# Point mutations in a minibinder against methylated-DNA--[protein]-cysteine S-methyltransferase

The target is methylated-DNA--[protein]-cysteine S-methyltransferase.

Target sequence: MSTNPDFFDRVYQVVEAIPHGRVTTYGHIARHLGLASSARTVGWALGSAGASHLPCHRVVNRFGALTGRMKFRTPFAMEESLRSEGVTFLDDGTVDLSLHLWDPGEPDG

Starting binder sequence: DEALLRKFFKVIYKLKKYVVKNYSEEKAAKVFELIRKFYDFIDDEDEEKNEEELRKAFRRMLRNAEKILNQ

Predicted complex (target, then binder):
């Protein structure tokens, strides 16, 4: 996938802004950036080396599922990081988005 | 159909825990990759899937996971 070089940086800026204890989705990031990009291209940007120091564990799919191919050392590292931040999960292993969803396109108040 | 998908998610979550507890890191990683592909399939907003397609994909993922675990 070929994209404008600034797109990756814009994705990274949004991810860096995700508050501790909150999550957002690939789709919310894509819509906020207003490009013809999809949630899939956001996922690709977050899988690149440029995202290695960002809180990518705070980005989930539209169901709250932990699908990232982050270079985590353990299978549950992403879940453990989120739980350490106070994020709660439904009994199906997905994040409770009703409590923790942060939408970068909407003001915090 | 979110209610159906949530039932699949419960099964998947149990599978993840079971595989990590009982199998090698290599086999667990392969099963997690199958699970990720299933989530990518259902998360494709450009192509809505009917219940039959969702059930077929879910069963295929489970069958492939079983093959990995029995190797």
């Amino acid at each position: 996938m070929s994209t404008n070089p600034d797109f990756f940086d814009r994705v990274y800026q949004v991810v860096e802004a995700i508050p501790h204890g909150r999550v957002t989705t690939y789709g919310h990031i894509a819509r906020h950036l207003g490009l013809a990009s999809s949630a899939r291209t956001v996922g690709w940007a977050l899988g690149s080396a440029g995202a290695s120091h960002l809180p990518c564990h705070r980005v989930v799919n539209r169901f709250g599922a932990l699908t990232g191919r982050m270079k985590f050392r353990t299978p549950f590292a992403m879940e453990e990081s989120l739980r350490s931040e106070g994020v709660t999960f439904l009994d199906d292993g997905t994040v409770d988005l009703s409590l923790h969803l942060w939408d970068p396109g909407e003001p915090d108040g | 159909d979110e209610a159906l998908l949530r039932k699949f998610f419960k099964v998947i979550y149990k599978l993840k825990k079971y595989v990590v507890k009982n199998y090698s890191e290599e086999k667990a990683a392969k099963v997690f990759e199958l699970i990720r592909k299933f989530y990518d399939f259902i998360d494709d907003e450009d192509e809505e899937k009917n219940e039959e397609e969702l059930r077929k994909a879910f069963r295929r993922m489970l069958r492939n996971a079983e093959k990995i675990l029995n190797q």

All structures and effects on binding described here are computed predictions, not laboratory measurements.

## Round 1

The binder receives Y13->H and D44->Y. Y13, in helix 1, hydrogen-bonds to target E79 and lies against E79, D92 and G93, while loop residue D44 grazes target R40. Predicted affinity decreases relative to the starting design, which remains the running best.

H13 keeps target D92 and G93 but loses E79, and Y44 meets target A39, R40 and R69. The lost hydrogen bond is a plausible cause, although the two mutations are not separated.

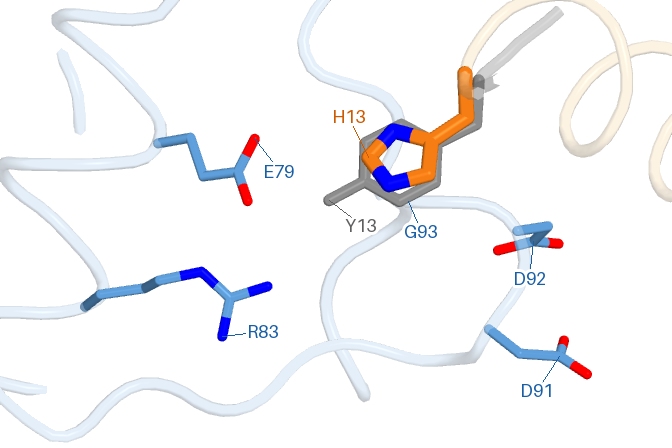
Y13->H near target E79, D92 and G93, with the old side chain gray, the new one orange and target residues blue. Dashes in these pictures mark polar contacts in a single prediction; only those that persist from model to model count as bonds in the text.

## Round 2

I42->R replaces a helix 2 residue that rests on target F63 and hydrogen-bonds through its backbone to target R62. With this mutation, modelled binding gets worse, and I42 stays.

R42 still touches target F63, but the hydrogen bond is gone and its positive charge sits near target R62. Repulsion between the arginines probably contributes.

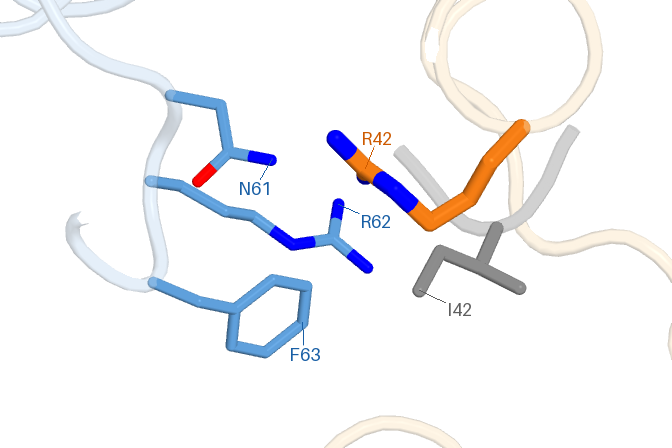
I42->R beside target N61, R62 and F63.

## Round 3

R36->E and D43->N both alter helix 2. R36 lies against the like-charged target R69, and D43 forms a salt bridge with target R62. The variant is predicted to bind less strongly and is set aside.

E36 touches target T67 and hydrogen-bonds to the G68 backbone, while N43 touches target N61 and hydrogen-bonds to R62. These contacts do not reveal which mutation is responsible.

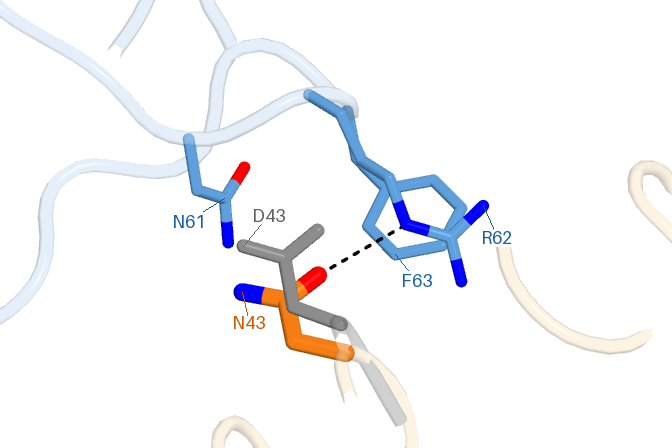
D43->N beside target N61, R62 and F63.

## Round 4

D1->S is paired with I42->V. D1 has no lasting target contact, whereas I42 contacts target R62 and F63. Computed affinity increases over the running best, and both mutations are carried forward.

S1 also makes no lasting contact, and V42 keeps the backbone hydrogen bond to target R62. Binder K10 gains packing against target D91, as does binder D43 against target N61. The smaller valine may let the helices settle more closely, but neither mutation can be credited alone.

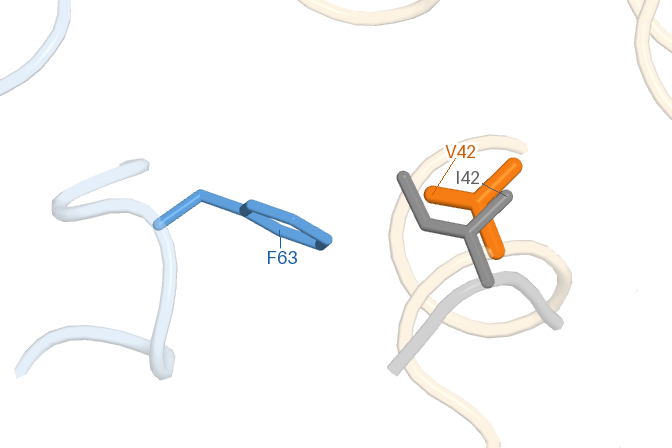
I42->V beside target F63.

## Round 5

D43->G is combined with E48->P. D43 touches target N61 and forms a salt bridge with R62, while loop residue E48 has no persistent target contact. For this pair, predicted binding gets worse, and neither is kept.

G43 only brushes target R62, and P48 gains no contact. The cost could come from proline restricting the loop, alone or together with the change at position 43.

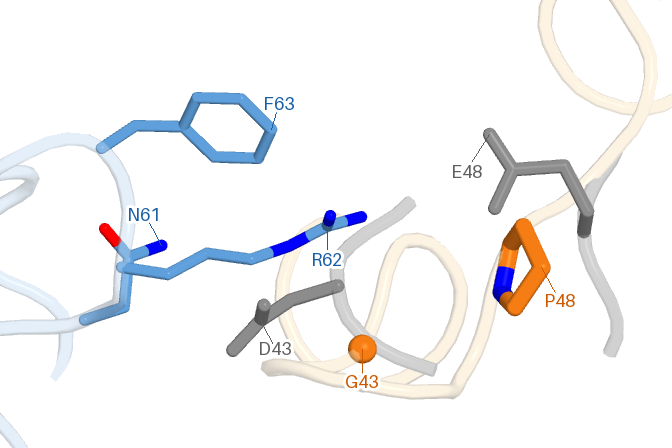
D43->G and E48->P, with target N61, R62 and F63.

## Round 6

Y13->R accompanies D43->G. In the running best, Y13 hydrogen-bonds to target E79 and R83 and covers D92 and G93, while D43 contacts target N61 and R62. The variant is expected to bind far less strongly and is dropped.

No reliable bound arrangement emerges, so the new contacts cannot be read. Arginine may be a poor substitute for an aromatic ring near the positive target R83.

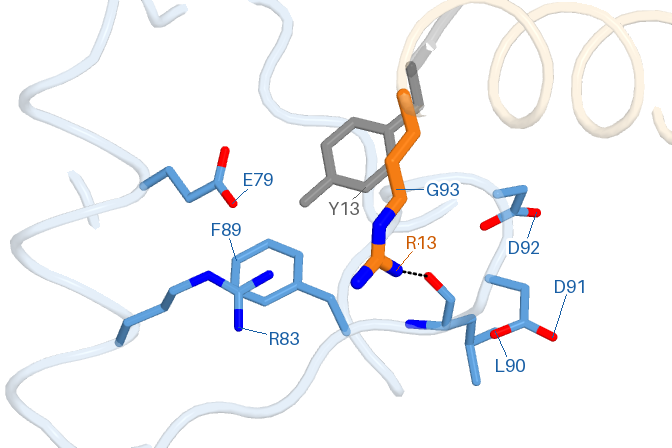
Y13->R with target residues including E79, R83, D92 and G93.

## Round 7

K16->E reverses the charge of a helix 1 residue that leans on target F76. Predicted affinity increases greatly, and the variant becomes the running best.

E16 forms a salt bridge with target R69, and binder R36 no longer sits close to that arginine. Binder K17 now lies against target F76, and binder F32 reaches target R69 and M70. The gain may reflect less positive charge near R69 and the added packing, and need not come from the salt bridge itself.

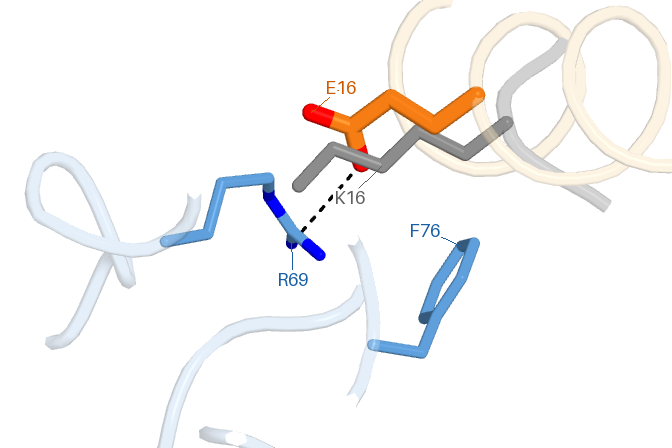
K16->E beside target R69 and F76.

## Round 8

D43->Y replaces the aspartate that now touches target F63 and pairs with R62. Here, modelled binding gets much worse, so D43 is retained.

The binder cannot be placed on the target with confidence. One possible explanation is that this end of helix 2 has no room for a bulky ring.

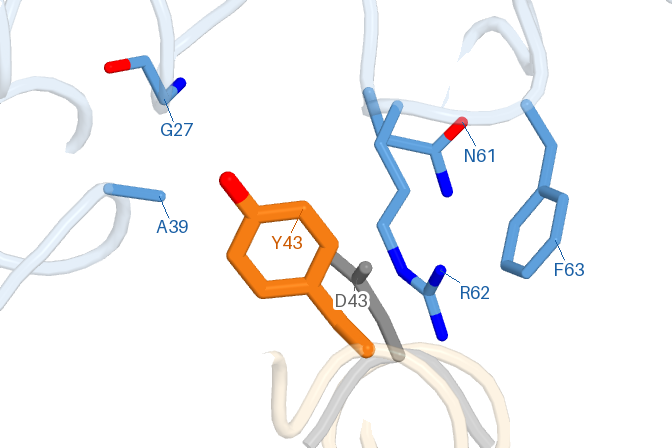
D43->Y with target G27, A39, N61, R62 and F63.

## Round 9

E33->Q neutralizes a helix 2 residue with no consistent target contact. The variant is predicted to bind about as strongly as the running best and is not adopted.

Q33 also stays out of the interface, which probably explains the tolerance. Binder R36 gains packing and a hydrogen bond with target T67, without evident benefit.

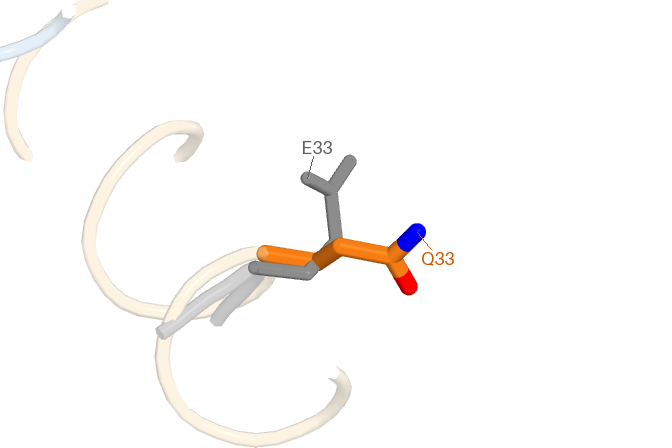
E33->Q, with no target residue near enough to be drawn.

## Round 10

E16->Q removes the charge that pairs with target R69. Computed affinity is roughly maintained, and the running best keeps E16.

Q16 only skims target R69 and F76. Since the salt bridge appears dispensable, the large gain in round 7 probably owes more to removing lysine than to adding a negative charge.

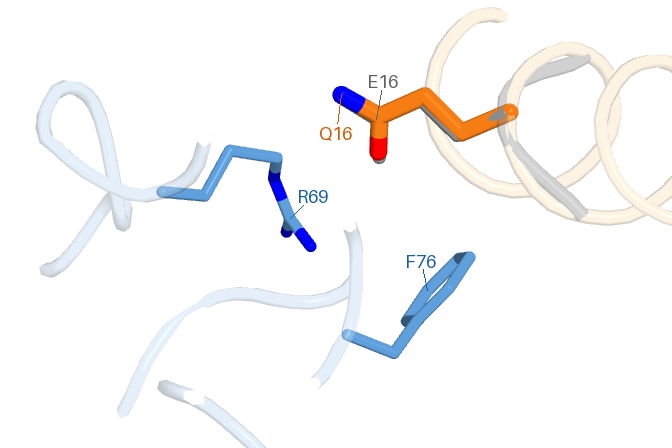
E16->Q beside target R69 and F76.

## Round 11

R36->T shortens a residue that now makes only glancing contact with target T67. Following this change, predicted binding gets much worse, and R36 stays.

T36 lightly touches target T67 and M70. Binder Y13 loses its packing against target E79, while binder F32 and D43 gain contacts with target F76 and N61, respectively. These shifts do not explain so large a loss. Threonine, which is beta-branched and has a low helix propensity, may disturb helix 2.

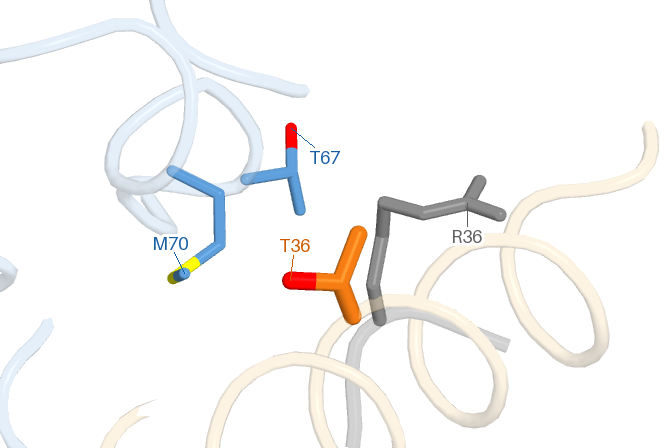
R36->T beside target T67 and M70.

## Round 12

D40->T changes a helix 2 residue that has no stable partner on the target. The variant is expected to bind about as strongly, leaving the running best unchanged.

Binder T40 just reaches target R40. The position probably lies too far toward the rim of the interface for this exchange to matter.

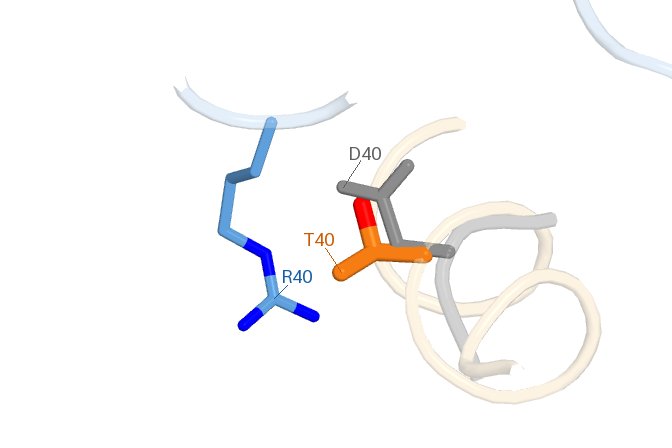
Binder D40->T near target R40.

## Round 13

Y13->R is combined with R36->T. Y13 hydrogen-bonds to target E79 and rests on D92 and G93, while R36 grazes target T67. Against the running best, predicted affinity decreases sharply, and both mutations are discarded.

R13 forms a salt bridge with target E79 but approaches the like-charged R83, and T36 makes only marginal contacts. Binder K17 loses target F76, and binder V20 loses target P75. Because R36->T is very costly alone, the share due to R13 is unclear from this round.

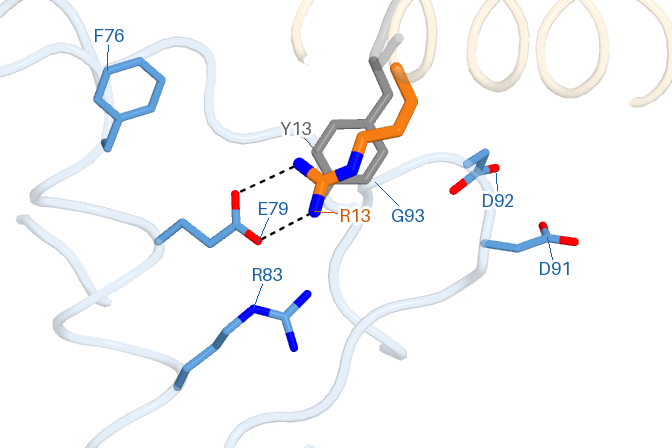
Y13->R among target F76, E79, R83, D92 and G93.

## Round 14

Y13->R and D43->G are applied again, now with E16 present. Y13 contacts target E79, D92 and G93, and D43 contacts target R62 and F63. In this setting, computed binding gets much worse, and the pair is rejected.

R13 again pairs with target E79 close to R83, while G43 makes a backbone hydrogen bond to target R62. Binder K10, K17 and E45 lose packing against the target. Repulsion from R83 and loss of the ring may outweigh the new salt bridge.

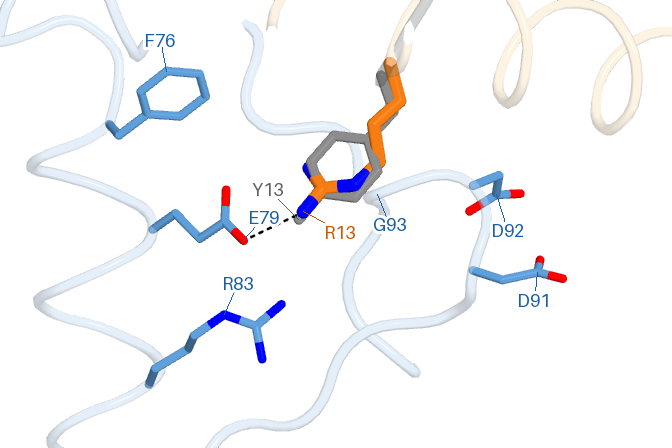
Y13->R near target E79, R83, D91, D92 and G93.

## Round 15

D43->G alone removes the side chain that touches target F63 and pairs with R62. The variant is predicted to bind about as strongly, and the running best keeps D43.

G43 hydrogen-bonds through its backbone to target R62, which binder V42 and E45 release. New contacts from binder E2 and R6 to target F63 may compensate. This points to Y13->R as the main cause in round 14 and, less securely because the background differs, to E48->P in round 5.

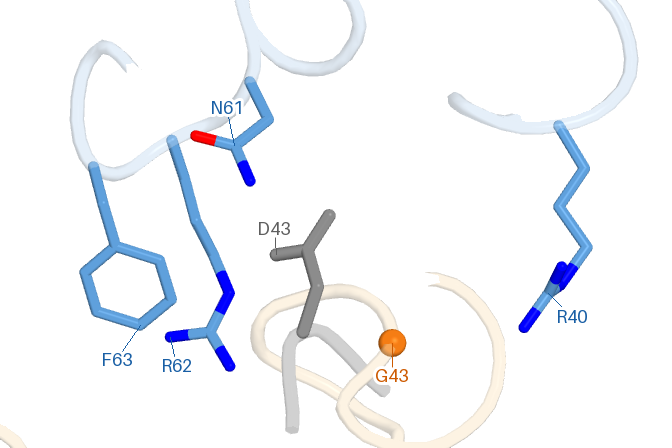
D43->G with target R40, N61, R62 and F63.

## Round 16

Y13->N puts a small amide in place of the tyrosine that contacts target E79, D92 and G93. Modelled affinity decreases relative to the running best, so Y13 is kept.

Like histidine in round 1, N13 retains target D92 and G93 but loses E79. It is probably too short to span both parts of the site.

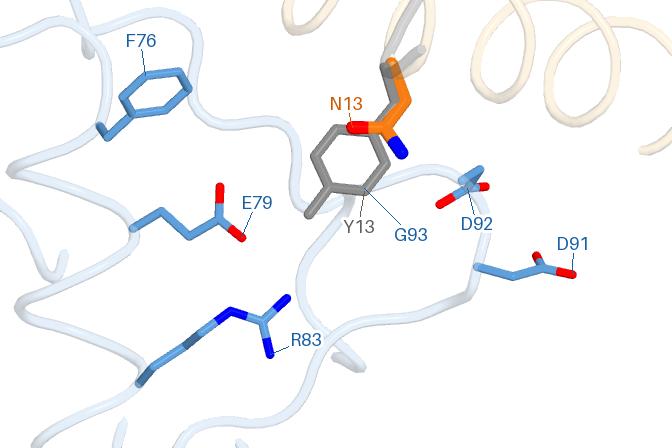
Y13->N near target E79, R83, D92 and G93.

## The best design and what the predictions favor

The best design overall comes from round 7 and carries D1->S, K16->E and I42->V. It is predicted to bind far more strongly than the starting design, with a confidently modelled interface.

Final binder sequence: SEALLRKFFKVIYKLEKYVVKNYSEEKAAKVFELIRKFYDFVDDEDEEKNEEELRKAFRRMLRNAEKILNQ

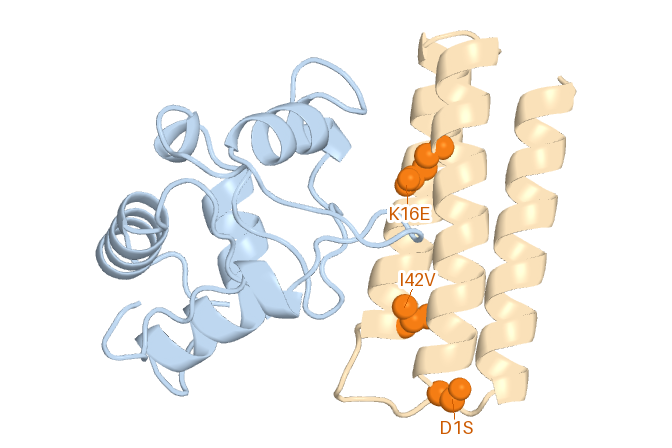
The final complex, with the target pale blue, the binder pale orange and side chains that differ from the start as orange spheres.

In the modelled interface, binder L5, F9 and V42 surround target F63, and binder Y39 lies on target A65 and T67. Binder K17, V20 and F32 together cover target R69, M70, P75 and F76. Binder R6 and K10 form salt bridges with target D92 and D91, respectively, while binder D43 and E45 pair with target R62. This suggests nonpolar groups for the target's exposed rings and positive charges for its acidic loop, although among these positions only 42 and 43 are tested by mutation.

The predictions favor tyrosine at binder position 13, where it can both cover target D92 and G93 and hydrogen-bond to E79. They favor glutamate or glutamine over lysine at position 16, arginine over threonine at 36, and a compact hydrophobic residue at 42. Position 43 accepts aspartate or glycine, while 33 and 40 tolerate the neutral polar replacements tried. The predictions argue against a short side chain at 13, a bulky ring at 43, and positive charge at 13, 16 or 42, which lie near target R83, R69 and R62, respectively.